# Reading an antibody interface on the transcriptional regulator MraZ

The surface covered here belongs to MraZ from an unclassified Lachnospiraceae bacterium. It runs from a loop and short strands, across a helix rich in charged residues, to a neighbouring helix that offers a phenylalanine ring. The binder is an antibody Fv. All structures and outcomes below are computed, and none has been tested by experiment.

Target sequence: MALSMFGEYFHNVDAKGRLSVPAKFRDILGSVVVISIDPDGCLRIYSSEKWDEVITRMAETIPTSTPKGRKLFRYFTSKASTCELDSQGRIIIPPSLRQHAGITKEVVVVGSGEKAEVWDKKRYEEMFADMEEDSVVSDLIEEYGLNF

Starting design: VH: EVQLVESGAEVKKPGASVKVSCKASGYTFDEYFIHWVRQAPGQRLEWMGWILPGYDATKYSQKFQDRVTITRDTSASTAYMELSSLRSEDTAIYYCAREGRSKKKKGKPSKPLGLAYWGQGTLVTVSS VL: QSALTQPASVSGSPGQSITISCTGTSSDLGRYYSVSWFQQHPGKAPKLMLYDDSKRPSGVSSRFSGSKSGNTASLTISGLQAEDEADYYCSSRLVQFMSVFGGGTKLTVL

Backbone model:
């Protein structure tokens, strides 16, 4: 049975930039993770194996013949950081990545199947606030033809 | 047939720089990582860094990151490793190597098959 | 750069089996990191003998086998032959395509 990361976990980032990785995610992610940027303004946490697959897929998909393709690949690879979990299951989020995600103190760590996401709590709440309005979720379910 | 051919042996003085070349043939140079690995006499192999030539993307070992620069010339299918501020302990054989990859399947990334291809090695001697 | 730990030397007689260990930490060897093994004869470049813990490249004898348990990988050579006398290195394939090597093991065939 494949293990996947799900759920919301409300945590704090301390003054040194340390974030506790949810215990349920640690066995999936391993002791050394890759933290990368997300265009939606959060951070992504990958296991070593998943990051390898992501980068390999990018390298086999993005054309090398164009400056735009080369720039995109370098952007994602240069913005990724390798982080070790300490004995208490914490990682230190580099300052540049905290700035990208607008992270100051309160965060939500969200399981997204094969990766974890780290959101500034206020950004997370603002990003998804409208999903709880009347009929928004049911309209989207119908729009995409989902059968729950 | 995949081949990696390195430049000839070099003798350098402390404080100088050396630039070793690795000419690749038998495959599409841009698509595969080229790694640099060194071996001092009687010592273990040490990974120095890699380049993905098509993207000019690099990664360096923490030990070497302040002194190593890996570059390439895609028109010549050649990678380069330059090590600056040489010391006597930099005397070593410098290898380039390429990882093997499985055949591509639609929608699936290729799988790594290990560092299967190696250059013949370049001896760099640093002496006063 | 951290090194993986290997015994400095091992020896065996023709026809015997020997095992070379390679030990790391949870940060550089174990469940999440693929291990390769290399054979190196004097004056030659390393030759890949095993990758992905236990898989053999085409042309490598089935006398060479590999395993991994916890933070320790093992190379086993069965039916030792004189030409197996060489240095053997493990390596671990780390995040972002980085690598780390073991200190090497000299195999002597008596």
């Amino acid at each position: 049975m494949a293990l996947s990361m799900f759920g919301e976990y409300f945590h704090n980032v301390d003054a040194k930039g340390r974030l506790s990785v949810p215990a349920k995610f640690r066995d999936i992610l391993g002791s050394v993770v890759v933290i990368s940027i997300d265009p939606d303004g959060c951070l992504r946490i990958y296991s070593s194996e998943k990051w390898d697959e992501v980068i390999t897929r990018m390298a086999e998909t993005i054309p090398t013949s164009t400056p735009k393709g080369r720039k995109l690949f370098r952007y994602f690879t240069s913005k990724a950081s390798t982080c070790e979990l300490d004995s208490q299951g914490r990682i230190i989020i580099p300052p540049s990545l905290r700035q990208h995600a607008g992270i100051t103190k309160e965060v939500v760590v969200v399981g997204s199947g094969e990766k974890a996401e780290v959101w500034d709590k206020k950004r997370y709440e603002e990003m998804f606030a409208d999903m709880e309005e009347d009929s928004v979720v049911s309209d989207l379910i119908e729009e995409y033809g989902l059968n729950f | 047939e995949v081949q990696l051919v390195e430049s000839g042996a070099e003798v350098k003085k402390p404080g100088a720089s050396v630039k070793v070349s690795c000419k690749a043939s038998g495959y599409t140079f841009d698509e595969y990582f080229i790694h640099w690995v060194r071996q001092a006499p009687g010592q273990r192999l040490e990974w120095m860094g890699w380049i993905l030539p098509g993207y000019d993307a690099t990664k360096y070992s923490q030990k070497f990151q302040d002194r190593v620069t890996i570059t390439r010339d895609t028109s010549a299918s050649t990678a380069y490793m330059e090590l600056s501020s040489l010391r006597s302990e930099d005397t070593a054989i410098y290898y380039c190597a390429r990882e093997g990859r499985s055949k591509k399947k639609k929608g699936k990334p290729s799988k790594p098959l290990g560092l299967a291809y190696w250059g013949q090695g370049t001896l760099v001697t640093v002496s006063s | 750069q951290s090194a993986l730990t290997q015994p400095a030397s091992v020896s065996g007689s023709p026809g015997q089996s020997i095992t070379i260990s390679c030990t790391g930490t949870s940060s550089d060897l174990g469940r999440y990191y693929s291990v390769s093994w290399f054979q190196q004869h004097p004056g030659k470049a390393p030759k890949l003998m095993l990758y992905d813990d236990s898989k053999r490249p085409s042309g490598v004898s089935s006398r060479f086998s590999g395993s991994k348990s916890g933070n320790t990988a093992s190379l086993t050579i069965s039916g030792l032959q004189a030409e197996d006398e060489a240095d053997y290195y493990c390596s671990s394939r780390l995040v972002q395509f980085m690598s780390v090597f073991g200190g090497g093991t000299k195999l002597t065939v008596l």

Heavy-chain residues carry the prefix H:, light-chain residues L:, and target residues none. Numbering is sequential along each chain and follows no antibody scheme. Each variant makes one mutation in the parent, the best design so far.

## 1. L:glutamine 96 to glycine

In CDR-L3, L:Gln96 only brushes Val34, Trp51, Ala80, Ser81 and Thr82. With glycine, computed binding goes up, and this variant becomes the parent.

The backbone of L:Gly96 hydrogen-bonds to Asp52, although L:Val95 loses its packing on Val34. Removing a side chain that does little probably gives the loop the room or flexibility to make this bond.

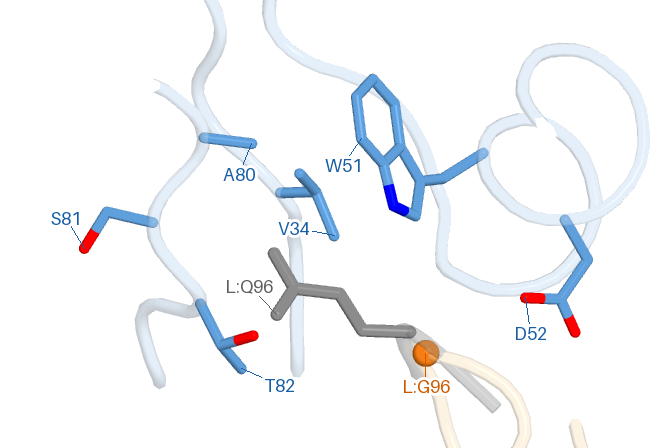
L:glutamine 96 to glycine near Val34, Trp51, Asp52 and Thr82, with the old side chain gray, the new one orange and target residues blue. In every panel, a dashed line is a polar contact in that particular model; some don't hold up in repeat predictions, and the text doesn't count them.

## 2. H:glycine 54 to aspartate

H:Gly54, in CDR-H2, lies just within reach of Thr64 and Arg70. Aspartate brings a large predicted loss, and the parent stays.

No reliable binding arrangement emerges. An acid near Arg70 might seem attractive, but there may be no space for a side chain beside H:Tyr55, which packs against Ala59, Ile62, Thr64, Arg70 and Phe73.

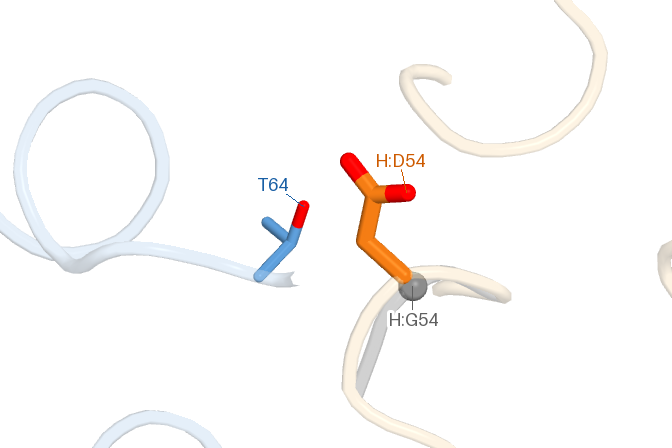
H:glycine 54 to aspartate, shown with Thr64.

## 3. H:proline 109 to leucine

H:Pro109 in CDR-H3 rests on Glu53, Thr56 and Arg57 of the charged helix. The leucine variant is predicted to bind better and is carried forward.

Leucine covers the same three residues. Elsewhere, H:Tyr55 gains a hydrogen bond to the Met58 backbone, while L:Arg93 loses its salt bridge with Asp52. Even charged side chains have nonpolar stems, and leucine may fit against them more closely than proline does.

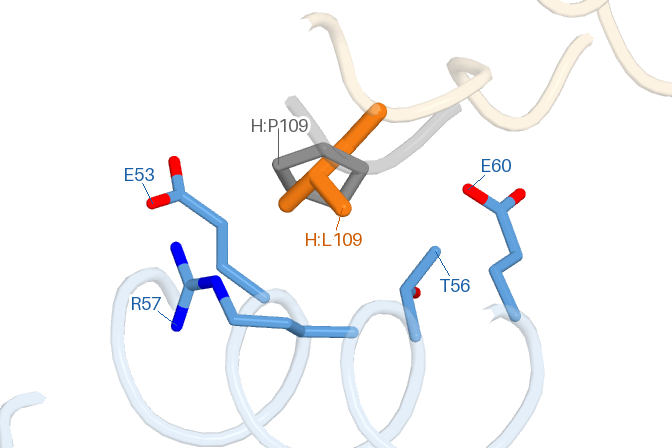
H:proline 109 to leucine beside Glu53, Thr56, Arg57 and Glu60.

## 4. H:leucine 52 to asparagine

H:Leu52 of CDR-H2 packs against Phe73. With asparagine, predicted affinity falls sharply, so leucine remains.

The complex has no trustworthy pose. Asparagine is close to leucine in size, but its polar amide is probably a poor replacement for a hydrocarbon shaped to fit against the ring.

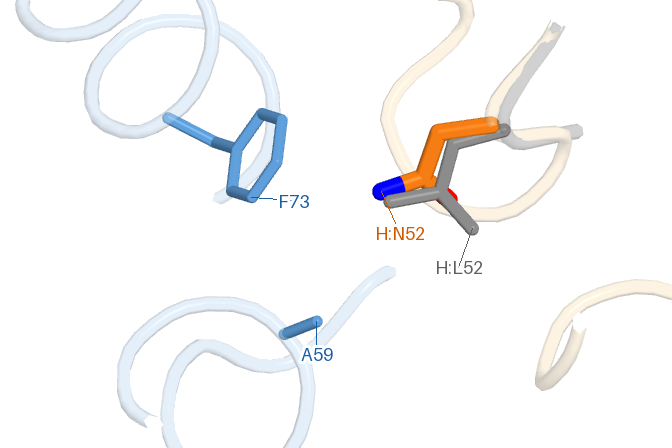
H:leucine 52 to asparagine, with the variant laid onto the parent's pose near Ala59 and Phe73.

## 5. H:aspartate 56 to asparagine

Also in CDR-H2, H:Asp56 grazes Arg74. Computed binding is essentially unchanged by the mutation, which is not adopted.

Asparagine touches Arg74 just as lightly. The negative charge seems to contribute little: opposite charges can be neighbours without forming a useful pair.

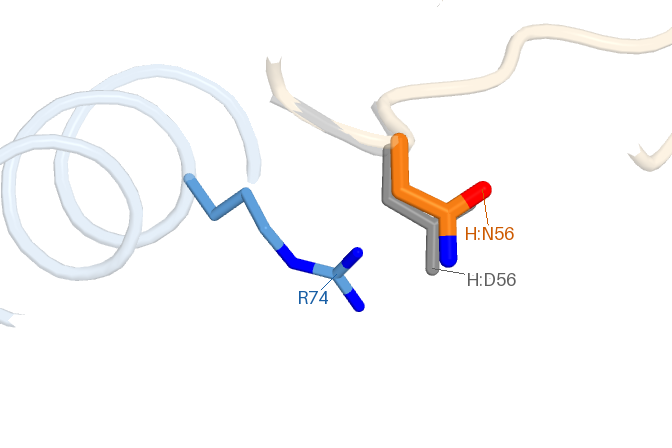
H:aspartate 56 to asparagine next to Arg74.

## 6. H:serine 110 to arginine

H:Ser110 in CDR-H3 hydrogen-bonds to Glu60 through both backbone and side chain. The arginine variant is predicted to bind worse and is set aside.

Arginine keeps the backbone bond and forms a salt bridge with Glu60. However, H:Lys104 no longer packs on that glutamate, and H:Tyr55 loses its bond to Met58. The long side chain apparently costs its surroundings more than the salt bridge returns.

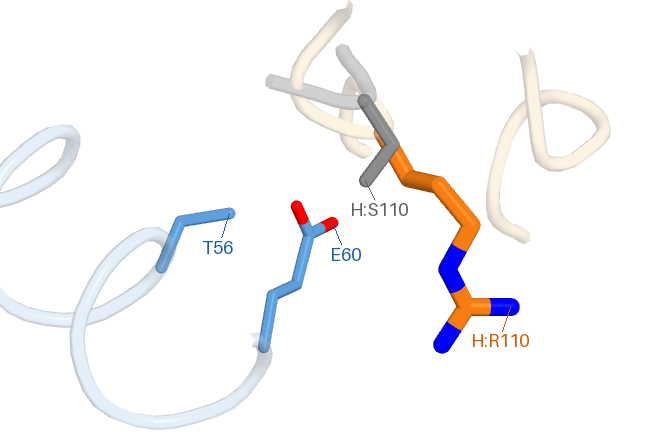
H:serine 110 to arginine, shown with Thr56 and Glu60.

## 7. H:glycine 54 to leucine

This mutation puts a nonpolar side chain on H:Gly54, at the fringe of Thr64 and Arg70. Computed binding goes down steeply, and glycine stays.

As with aspartate, no dependable pose is found. The same result from an acid and a hydrocarbon suggests that this position needs glycine's small size or unusual backbone freedom.

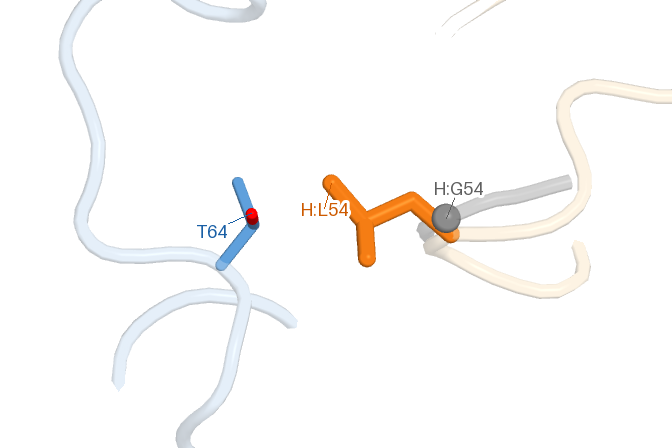
H:glycine 54 to leucine, shown with Thr64.

## 8. L:tyrosine 32 to phenylalanine

L:Tyr32 in CDR-L1 hydrogen-bonds to the Asp27 backbone and lies against Gly30. Removing its hydroxyl yields a predicted gain, giving a new parent.

L:Phe32 gives up the hydrogen bond and packs on Ile28, Leu29, Gly30 and Ser47. Without a polar tip to satisfy, the ring is probably free to settle into this broader, largely nonpolar patch.

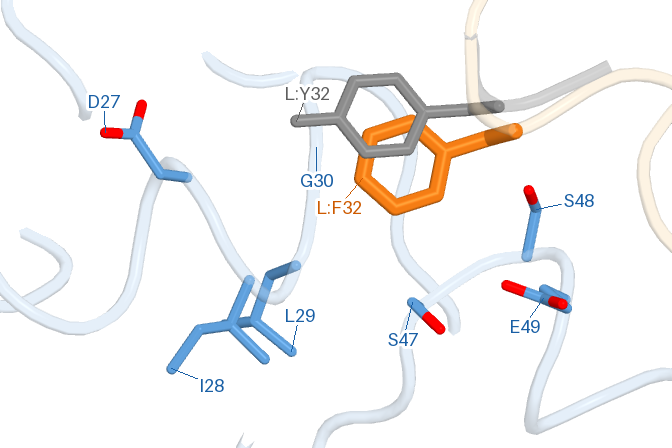
L:tyrosine 32 to phenylalanine among Asp27, Ile28, Leu29, Gly30 and Ser47.

## 9. L:tyrosine 33 to asparagine

The next residue in CDR-L1, L:Tyr33, makes only glancing contact with Val32 and Ser48. Predicted affinity holds about level with asparagine, and the parent is retained.

L:Asn33 has no persistent target contact. L:Phe32 trades Ile28 for Glu49, and the hydrogen bonds from H:Arg101 to Thr56 and from L:Ser26 to Ser31 disappear. The contacts do not explain why these losses cost so little.

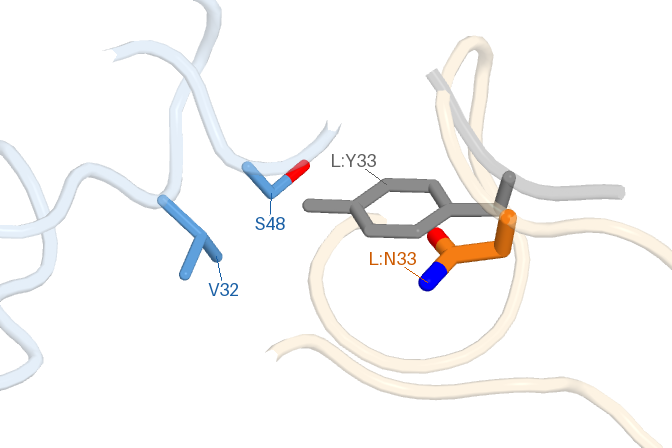
L:tyrosine 33 to asparagine near Val32 and Ser48.

## 10. L:arginine 31 to methionine

L:Arg31 of CDR-L1 hydrogen-bonds to the Asp27 backbone. Methionine is predicted to bind far worse and is not kept.

It makes no lasting contact, and two nearby hydrogen bonds also go: L:Ser26 to Ser31 and L:Ser27 to Glu84. Methionine is long and flexible but lacks arginine's hydrogen-bond donors, which may help hold this loop against the target.

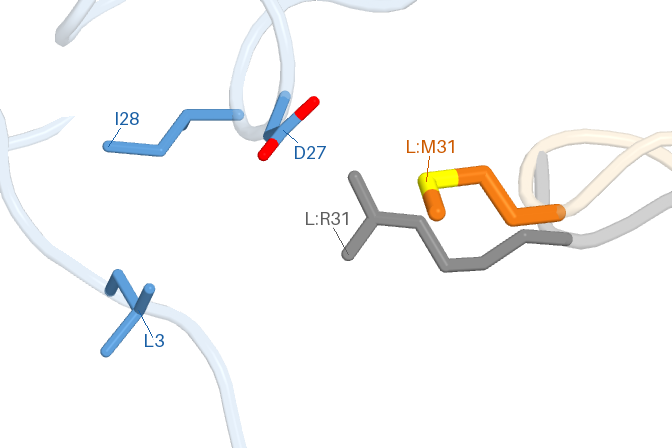
L:arginine 31 to methionine, shown with Leu3, Asp27 and Ile28.

## 11. H:arginine 101 to tyrosine

In CDR-H3, H:Arg101 hydrogen-bonds to Thr56. The mutation produces a large predicted loss, leaving the parent in place.

No convincing pose results. Variant 9 loses the Thr56 bond with little effect, so that bond alone is an unlikely explanation. The rigid ring may fit badly, or the positive charge may matter beside this acidic stretch of helix.

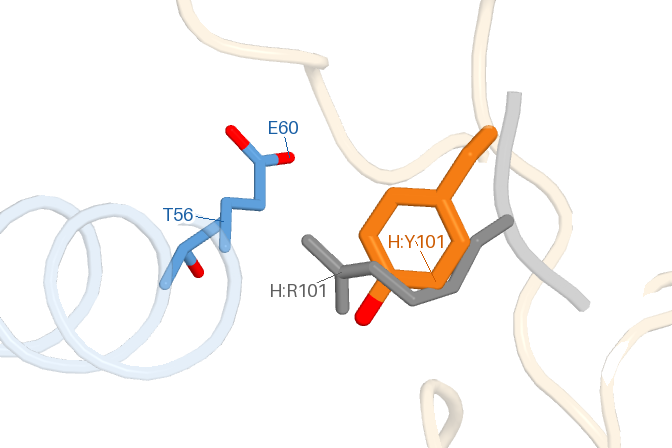
H:arginine 101 to tyrosine near Thr56 and Glu60.

## 12. H:leucine 52 to phenylalanine

Here an aromatic ring replaces H:Leu52, which packs on Phe73. Predicted affinity falls a long way, and the variant is dropped.

H:Phe52 contacts Ala59 instead of Phe73, while L:Arg93 regains its salt bridge with Asp52. Taken with the asparagine result, this suggests that the site needs both the nonpolar character and the shape of leucine.

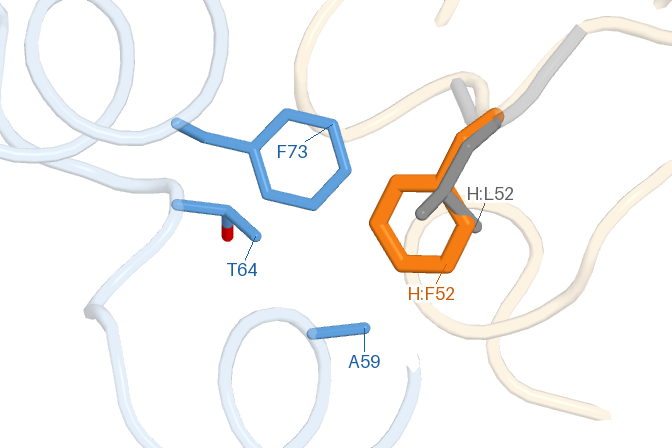
H:leucine 52 to phenylalanine, shown with Ala59, Thr64 and Phe73.

## 13. H:leucine 109 to phenylalanine

H:Leu109 spans Glu53, Thr56 and Arg57. With phenylalanine, computed binding goes down markedly, so the parent keeps leucine.

The ring packs only on Arg57. H:Phe33 gains contact with Ile55, and H:Arg101 exchanges its Thr56 hydrogen bond for packing there and a salt bridge with Glu60. Proline and leucine both cover all three helix residues, so phenylalanine is probably too large or too flat for the spot.

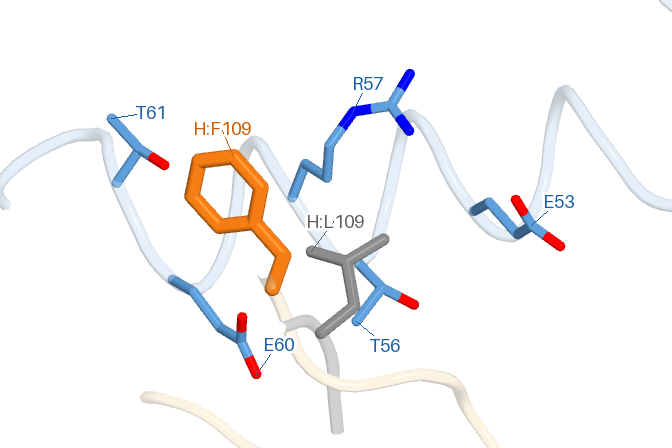
H:leucine 109 to phenylalanine beside Glu53, Thr56, Arg57, Glu60 and Thr61.

## 14. L:arginine 31 to tyrosine

This variant offers a hydroxyl in place of the group with which L:Arg31 bonds to the Asp27 backbone. It is predicted to bind much worse, and arginine stays.

Like methionine, tyrosine finds no stable contact. A hydrogen-bond donor alone is apparently insufficient; arginine's combination of reach, flexibility and charge likely matters.

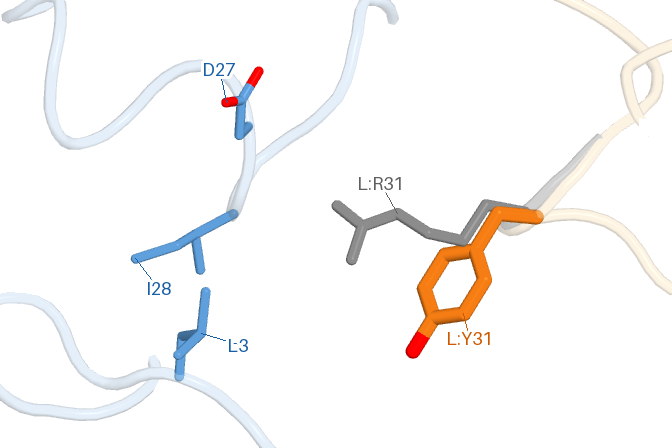
L:arginine 31 to tyrosine, shown with Leu3, Asp27 and Ile28.

## 15. L:phenylalanine 32 to leucine

L:Phe32 lies across Ile28, Leu29, Gly30 and Ser47. Predicted affinity falls with leucine, and the parent is unchanged.

L:Leu32 holds no consistent contact, and L:Ser26 loses its bond to Ser31. L:Tyr33 now hydrogen-bonds to Asp52 and L:Val95 packs on Trp51 and Thr82, without making up the difference. Tyrosine and phenylalanine both reach the target, so a ring seems necessary to bridge the gap.

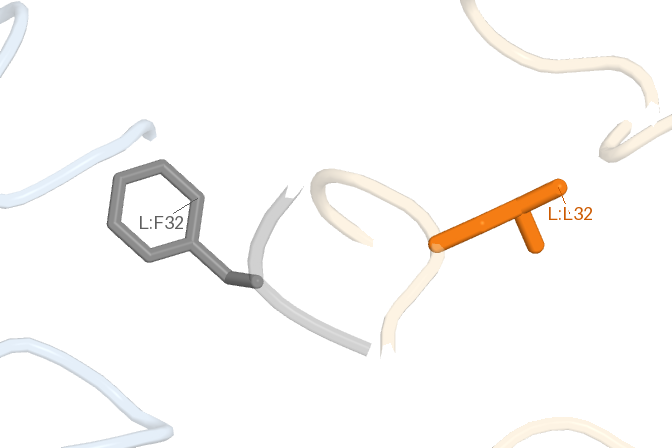
L:phenylalanine 32 to leucine, with the parent laid onto the variant's pose and no target residue near enough to draw.

## 16. L:serine 27 to asparagine

L:Ser27 in CDR-L1 hydrogen-bonds to Glu84. Asparagine brings no clear predicted gain or loss, and serine is kept.

L:Asn27 preserves that bond, adds one to Ser31 and packs on Val32. Why the extra contacts bring no benefit is unclear, though bonds at an exposed edge often just replace bonds to water.

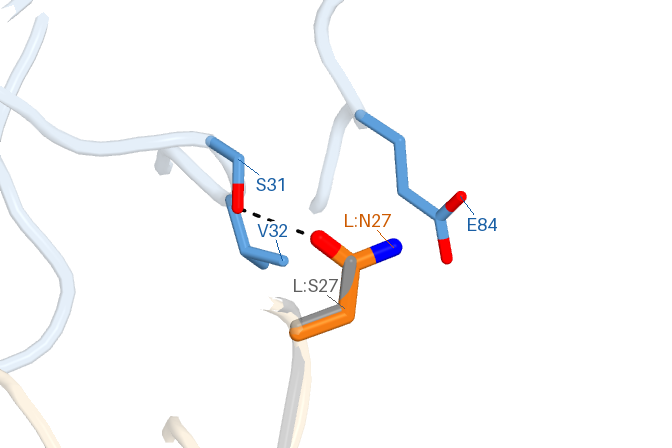
L:serine 27 to asparagine near Ser31, Val32 and Glu84.

## The resulting design

The best design is variant 8, which combines L:glutamine 96 to glycine, H:proline 109 to leucine and L:tyrosine 32 to phenylalanine. It is predicted to bind far better than the starting design, and its interface is modelled with confidence.

Final design: VH: EVQLVESGAEVKKPGASVKVSCKASGYTFDEYFIHWVRQAPGQRLEWMGWILPGYDATKYSQKFQDRVTITRDTSASTAYMELSSLRSEDTAIYYCAREGRSKKKKGKLSKPLGLAYWGQGTLVTVSS VL: QSALTQPASVSGSPGQSITISCTGTSSDLGRFYSVSWFQQHPGKAPKLMLYDDSKRPSGVSSRFSGSKSGNTASLTISGLQAEDEADYYCSSRLVGFMSVFGGGTKLTVL

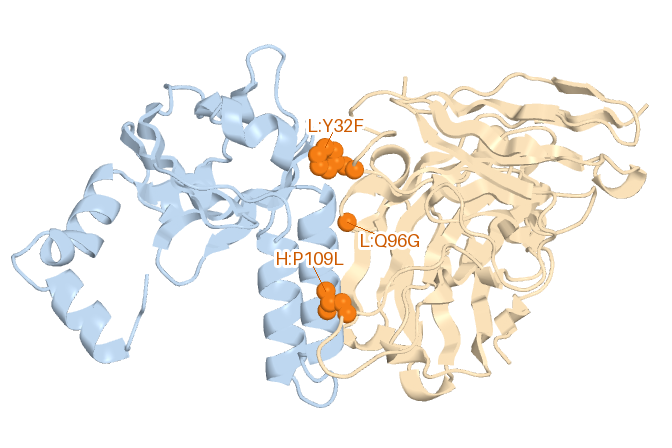
The final complex, with the target pale blue, the binder pale orange and side chains that differ from the start as orange spheres.

## What this surface asks of a binder

Around Phe73, the predictions favor close nonpolar packing by H:Leu52, H:Tyr55 and H:Ala57, with the tyrosine also bonding to the backbone of Ala59 and Ile62. They favor leaving H:Gly54 without a side chain and disfavor an amide or a ring in place of H:Leu52.

Along the charged helix, they favor medium-sized aliphatic H:Leu109 over Glu53, Thr56 and Arg57, small polar H:Ser110 at Glu60, and H:Arg101 at Thr56. L:Gly96 offers its backbone to Asp52, beside L:Phe97 packing on Asp52 and Ile55. Rings at H:101 or H:109, and arginine at H:110, are predicted to weaken binding.

At the Asp27 to Gly30 end, they favor L:Arg31 for the backbone hydrogen bond and L:Phe32, a ring without a hydroxyl, for packing. H:Asp56, L:Ser27 and L:Tyr33 each tolerate asparagine. Across this surface, the predictions favor side chains that fit, and an added salt bridge or hydrogen bond is no guarantee of a gain.